# Designing a minibinder against a Noctuidae PB1 domain-containing protein

The target is a PB1 domain-containing protein from Noctuidae.

Target sequence: MPTQLVNQDNHQNDVRVKTVYNGDVMITYINHNINFEEFTQEMVAICRFMPDQVFTMKWVDEEGDPCTISTQLELDEALRLYEINRDSELTVHGVGTAAPQDGAANFHPN

Starting minibinder: SLARRRAAIRILEFLLRLAERQGDRRNVRLLRRPIRDIRDNPNLRRLRLTVRIRNDRGEEDVYDLDFVLN

Folding the sequences together gives this model.
């Protein structure tokens, strides 16, 4: 009995989001009721994306397929499946590109 | 670093004891998991969570915790 999360715990402020980005593992605990803007702000904060950095967020479904999180509806679906599957974590991959506009050439040769 | 991990655990344990004193079972459950994350995952570089917890005056304190563990 002790190997699965009980479903009623999923409605509390304890969705465990494991973010894998640039070889690093990071964890954020969020509310099931988090909206997409708040979720995006958390991913920016924990991955330290620059304000103008282009990135995507993806999670991996039970078949191993990447699923984008780019809208409120997609976030709601990811969180609903997390609850239904009684997952201990939601694994999110931040896929970003460094914005080249402020590289060494963009800042002038200092 | 080991010092940063120990400091993070101390802060989380302080909040855990506060939740226990108040019978706040939801926060007790929420606070035990990040302590375990830090202890069990040497590759964990950062941990963030927000804790909303009642103080002795019945007011809600909000702790926005952002631990850098490397």
């Amino acid at each position: 009995m002790p190997t699965q999360l009980v479903n009623q715990d999923n409605h509390q402020n304890d969705v465990r989001v494991k973010t894998v980005y640039n070889g690093d593992v990071m964890i954020t605990y969020i509310n099931h009721n988090i909206n997409f803007e708040e979720f995006t702000q958390e991913m920016v904060a924990i991955c330290r994306f620059m304000p103008d950095q282009v990135f995507t967020m993806k999670w991996v479904d039970e078949e191993g397929d990447p699923c984008t999180i780019s809208t409120q509806l997609e976030l709601d679906e990811a969180l609903r499946l997390y609850e239904i599957n009684r997952d201990s974590e939601l694994t999110v991959h931040g896929v970003g590109t460094a914005a080249p506009q402020d590289g060494a050439a963009n800042f002038h040769p200092n | 670093s080991l010092a940063r991990r120990r400091a993070a655990i101390r802060i989380l344990e302080f909040l855990l004891r506060l939740a226990e004193r108040q019978g706040d079972r939801r926060n007790v459950r929420l606070l035990r998991r990040p302590i375990r994350d830090i202890r069990d995952n040497p590759n964990l570089r950062r941990l963030r969570l927000t804790v909303r917890i009642r103080n002795d005056r019945g007011e809600e304190d909000v702790y926005d915790l952002d631990f850098v563990l490397n």

Every structure and every effect on binding described here comes from computation, not from measurement.

## The binder's strands and the target's helix

We begin with R48->I, in the binder's first strand, which is predicted to bind worse than the starting design. The arginine pairs its backbone with target I27 and Y29, lies against A45 and I46 in a target helix, and forms a salt bridge with E42. Isoleucine cannot supply that charge, which may explain the loss, but the model is too unsure of the placement to show what survives. We keep the arginine.

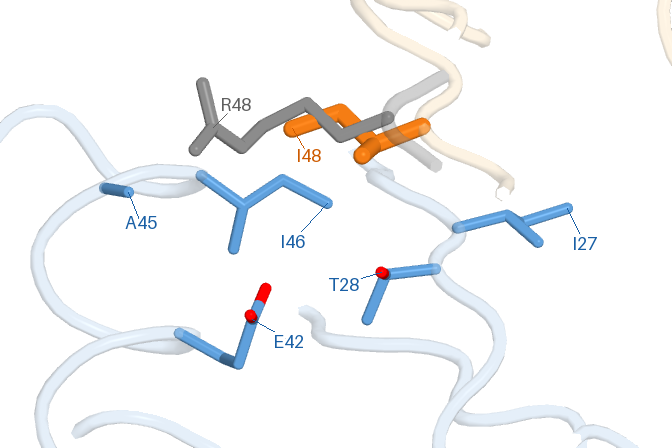
Binder R48->I near target I27, T28, E42, A45 and I46, with the old side chain in gray, the new one in orange and the target's residues in blue. Each close-up shows one of several predicted models, with close polar atoms joined by dashes; the discussion ignores those that don't recur across predictions.

Next, V68->D in the binder's second strand is predicted to bind better. The valine has no lasting contact with the target, whereas the aspartate forms a salt bridge with the target's own R48, a loop residue. Binder L47 also gains contact with target Y29. Target R48 lies close to binder R46, so an acid here plausibly eases a meeting of positive charges. This becomes the best design so far.

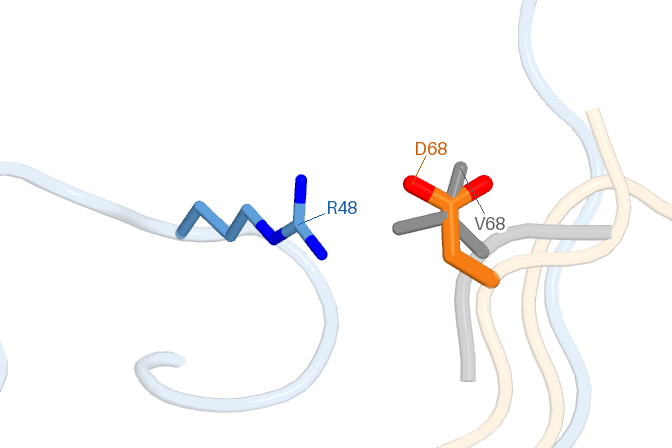
Binder V68->D beside target R48.

With D68 in place, R46->K in the first strand gives a much poorer predicted binder. Both residues pair with the backbone of target I27 and rest against M26 and I46. Only arginine, however, hydrogen bonds to the backbone of target A45 and I46 and touches target R48. Its broad guanidinium group seems to suit the end of this helix in a way that lysine's charge alone cannot. R46 stays.

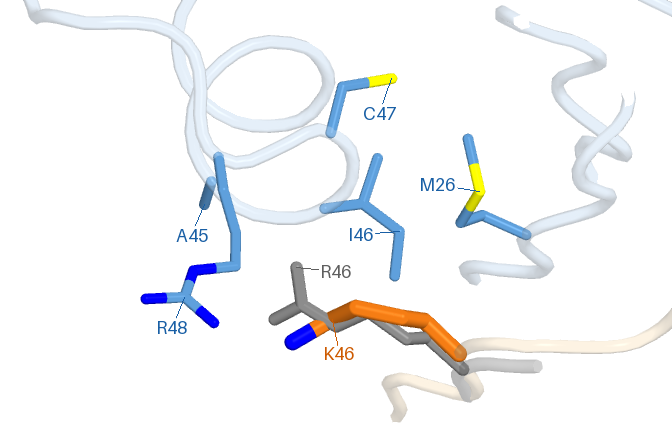
Binder R46->K among target M26, A45, I46, C47 and R48.

## Along the strands and the connecting loop

In the binder's second strand, E60->I leaves predicted binding about where it is. Neither side chain makes steady contact with the target, so the new hydrophobic surface has no evident partner. We do not carry it forward.

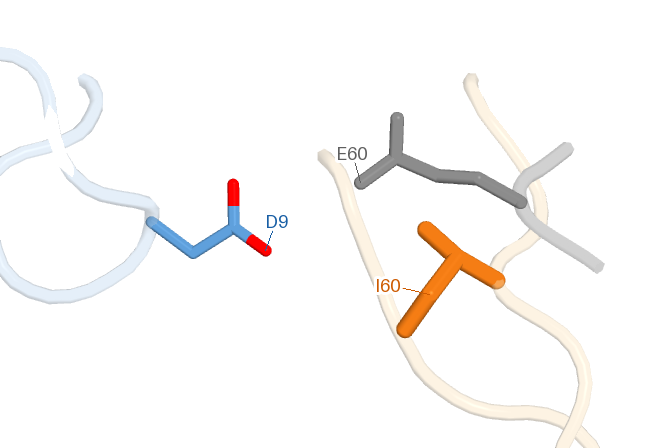
Binder E60->I with target D9.

The following step, N41->H, also makes no real difference by the model. In the loop after the binder's second helix, asparagine only grazes target R16, and the histidine ring does no more. The best design so far is unchanged.

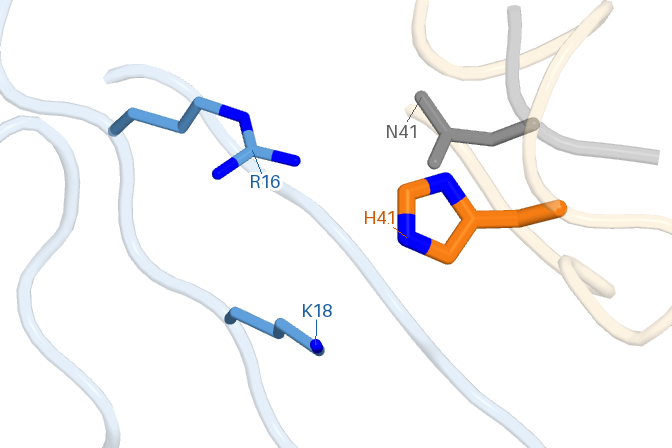
Binder N41->H near target R16 and K18.

Back at binder position 60, E60->H is predicted to bind about as well as the best design so far. Histidine finds no steady partner either, although contacts shift elsewhere. Target Y29 gains binder L30 but loses R33, L47 and its hydrogen bond with D37, while binder R33 now touches and hydrogen bonds to target S88. These shifts bring no net benefit, and we retain E60.

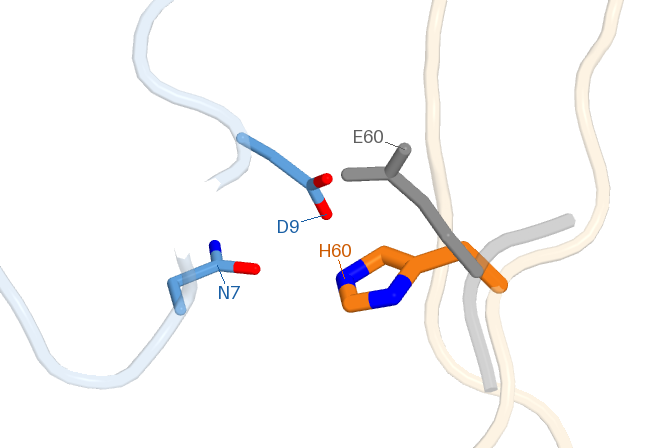
Binder E60->H near target N7 and D9, with the old binder laid onto the new pose.

R54->Q, in the first strand, is likewise neutral in the prediction. Neither residue engages the target consistently, which suggests that this charge contributes little to the interface. We leave R54 as it is.

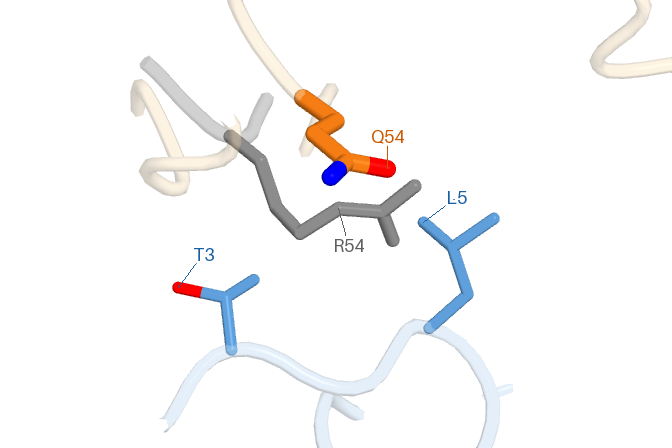
Binder R54->Q with target T3 and L5.

## The helix facing target R16 and Y29

Moving to the binder's second helix, D37->L is predicted to diminish binding sharply. The aspartate ties together residues on the target's strands, forming a salt bridge with R16, hydrogen bonding to Y29 and resting on I27. Leucine is similar in size but can make neither polar interaction, a likely reason for the drop. The model gives no trustworthy placement for this variant, so its contacts are unknown. D37 remains.

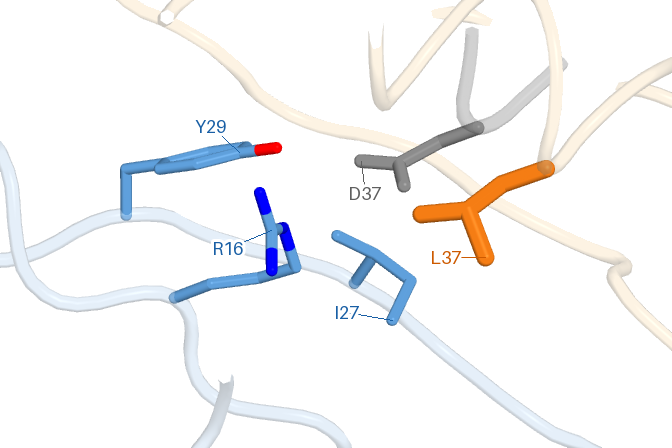
Binder D37->L facing target R16, I27 and Y29.

One turn earlier, P34->F is far less likely to bind, by the model. Phenylalanine touches target Y29, as proline does, but the surrounding contacts change. The tyrosine gains binder L30 while losing R33, L47 and the hydrogen bond from D37. A reasonable inference is that the bulky ring crowds a place where the helix needs to sit close. We set this substitution aside.

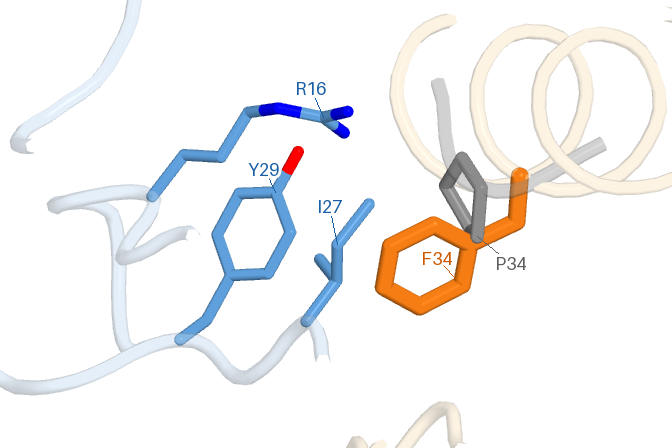
Binder P34->F beside target R16, I27 and Y29.

Next door, R33->M has little effect on predicted binding. Methionine lies against target Y29 just as arginine does, suggesting that this contact needs no charge. Binder L47 loses touch with target I27, and binder R48 with T28, at no apparent cost. The substitution is not kept.

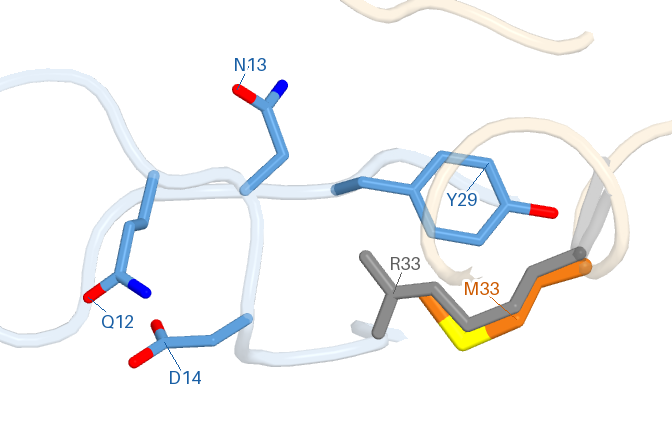
Binder R33->M near target Q12, N13, D14 and Y29.

R33->K, too, is predicted to bind about equally well. Lysine leaves target Y29 and lies against R16, bringing like charges together. Y29 gains binder L30 but loses L47 and the D37 hydrogen bond, and binder R46 parts from target R48. Position 33 appears tolerant of different long side chains, and we stay with arginine.

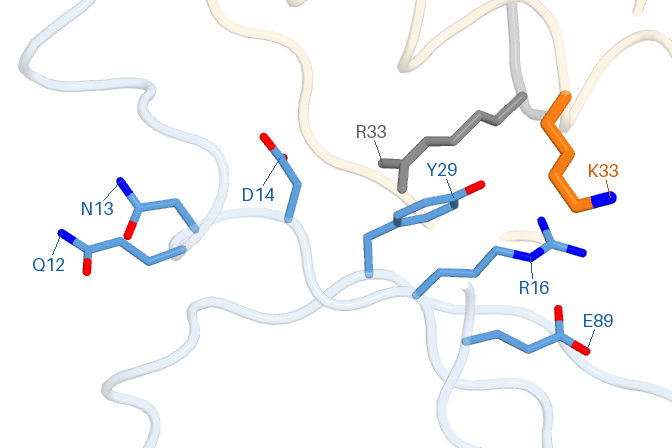
Binder R33->K with target Q12, N13, D14, R16, Y29 and E89.

Now P34->A is predicted to boost binding. Alanine preserves the contact with target Y29, and binder L30 joins it there, while binder L47 loses target I27 and binder R48 no longer rests on T28. The L30 contact cannot be the whole explanation, because it also appears with phenylalanine. More likely, alanine is small enough to fit beside the tyrosine and, unlike proline, can donate a backbone hydrogen bond within the helix. We carry A34 forward along with D68.

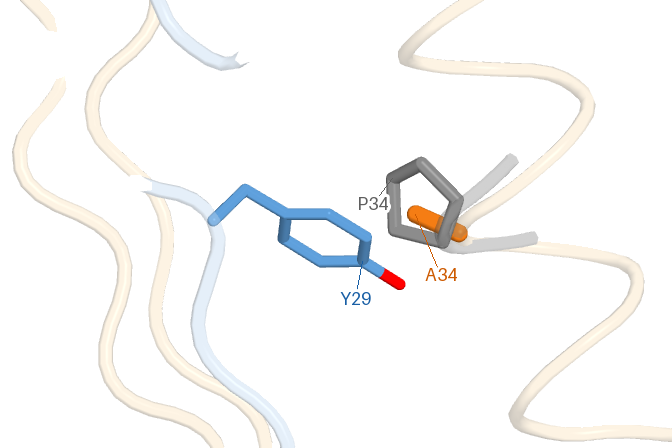
Binder P34->A against target Y29.

## The paired strands and their surroundings

In the binder's first strand, L47->D is predicted to bind much worse. Leucine lies against target Y29, whereas aspartate hardly reaches either Y29 or I27. Binder A34 also loses Y29, binder R46 loses its hydrogen bond to target I46, and binder R48 leaves A45. A new backbone hydrogen bond between binder N43 and target V25 does not make up for this. A short, charged side chain is probably a poor match for such a hydrophobic patch, so we keep L47.

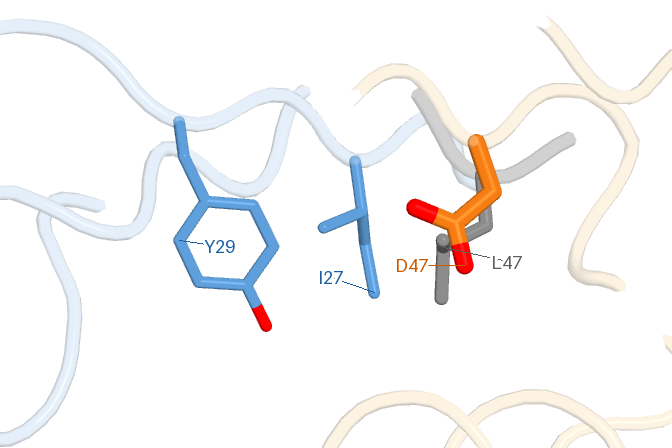
Binder L47->D opposite target I27 and Y29.

Over in the binder's first helix, R5->Q yields a better predicted binder. Neither residue has a steady contact with the target. Elsewhere, binder D66 gains a salt bridge with target R48, and binder R46 gives up its hydrogen bond to the backbone of A45. The effect is presumably indirect, and the contacts do not show how position 5 causes it. Q5 joins A34 and D68 in the best design so far.

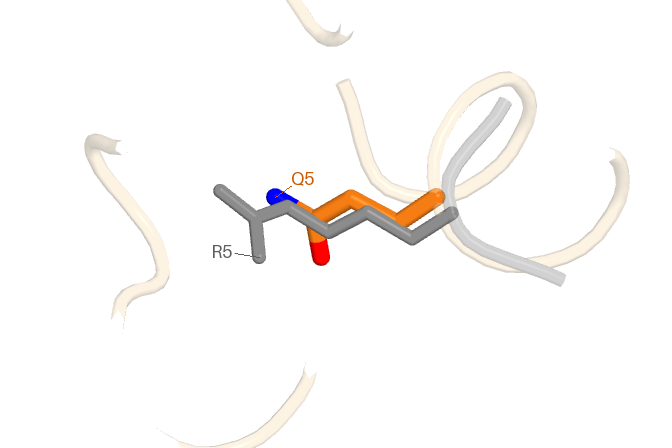
Binder R5->Q, with no target residue close enough to be drawn.

Returning to the binder's loop, N41->V leaves the predicted outcome essentially unchanged. Asparagine only brushes target I27, while valine settles against V25 and I27. Backbone hydrogen bonds appear between binder N43 and target V25 and between binder R48 and target Y29, but the salt bridge from binder D66 to target R48 disappears. Added contacts need not add up to a gain, and N41 stays.

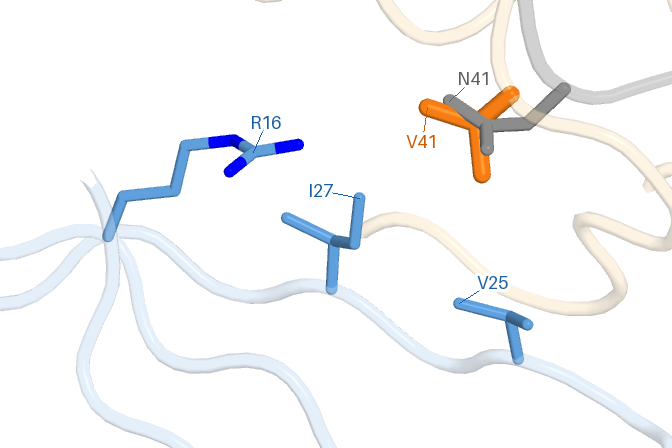
Binder N41->V near target R16, V25 and I27, with the old binder laid onto the new pose.

In the first strand, R48->L makes the design a far poorer predicted binder. Leucine retains the backbone hydrogen bonds with target I27 and T28 and still touches I46, but loses A45 and the salt bridge with E42. Binder R46 regains its hydrogen bond to target A45, and binder L47 its contact with I27, without rescuing the result. Taken with isoleucine, this suggests that the site needs arginine's reach and charge as well as a hydrophobic stem. We retain binder R48.

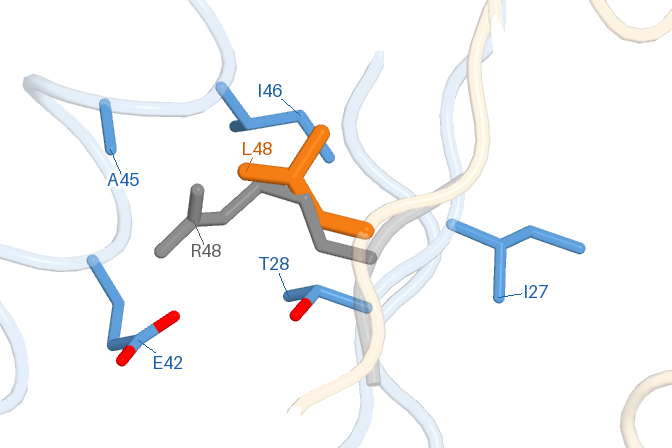
Binder R48->L among target I27, T28, E42, A45 and I46.

## The early part of the second helix

With R26->A, the design is about as likely to bind as before, by the model. The arginine rests on target N10 and hydrogen bonds to its backbone, while alanine touches Q12 instead. Since the exchange costs nothing evident, the N10 contact seems dispensable. There is no gain either, so we keep R26.

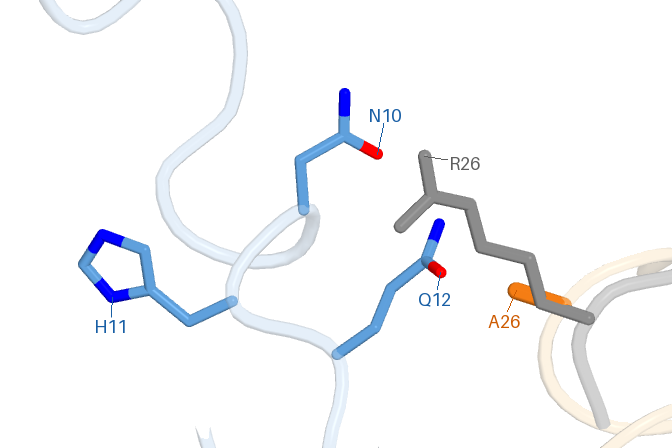
Binder R26->A beside target N10, H11 and Q12.

Nearby, V28->I produces no appreciable change in predicted binding. Neither side chain holds a contact with the target, so the extra carbon has nothing there to fill. V28 remains.

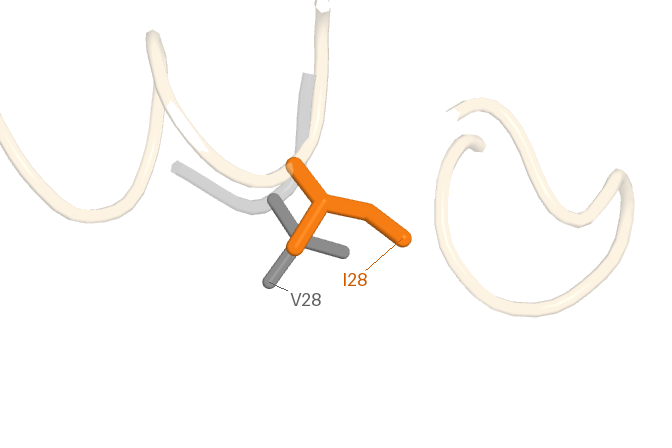
Binder V28->I, with no target residue near enough to be shown.

## The whole interface

The best design overall carries R5->Q, P34->A and V68->D. It is predicted to bind far better than the starting design, and the model is confident of its interface.

Final sequence: SLARQRAAIRILEFLLRLAERQGDRRNVRLLRRAIRDIRDNPNLRRLRLTVRIRNDRGEEDVYDLDFDLN

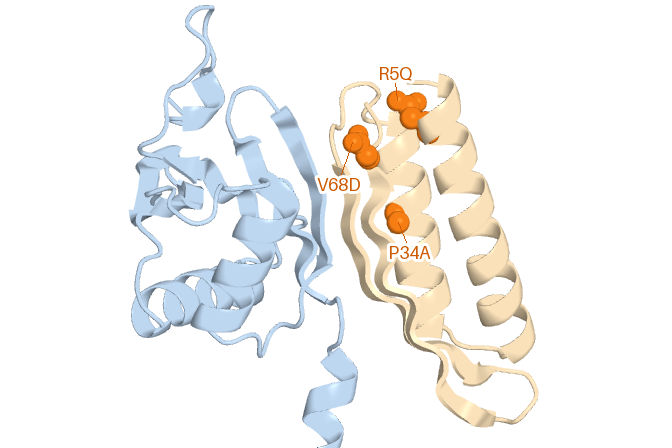
The whole final complex, with the target in pale blue, the binder in pale orange and the side chains that differ from the start as orange spheres.

So what does this target want? The predictions favor a binder that pairs its backbone with the target strand around V25 to T28, here through binder residues 45 to 48. They favor arginine at binder 46, to hydrogen bond to the end of the target's helix, and at binder 48, to reach E42 across A45 and I46. Between them, binder 47 does best with a hydrophobic side chain against target Y29. Binder L30, L44 and L49 add further hydrophobic contact, though no step tests them.

On the second helix, the predictions favor a small, helix-friendly residue at binder 34 and an aspartate at 37 to engage target R16 and Y29. They also favor acidic residues on the second strand near target R48. That salt bridge first appears with binder D68, but in the final model D66 makes it. Glutamine is preferred to arginine at binder 5 for reasons that remain unclear, while positions 26, 28, 33, 41, 54 and 60 tolerate the substitutions tried.

What the predictions argue against is lysine at binder 46, a purely hydrophobic side chain at 37 or 48, an acid at 47, and a bulky ring at 34.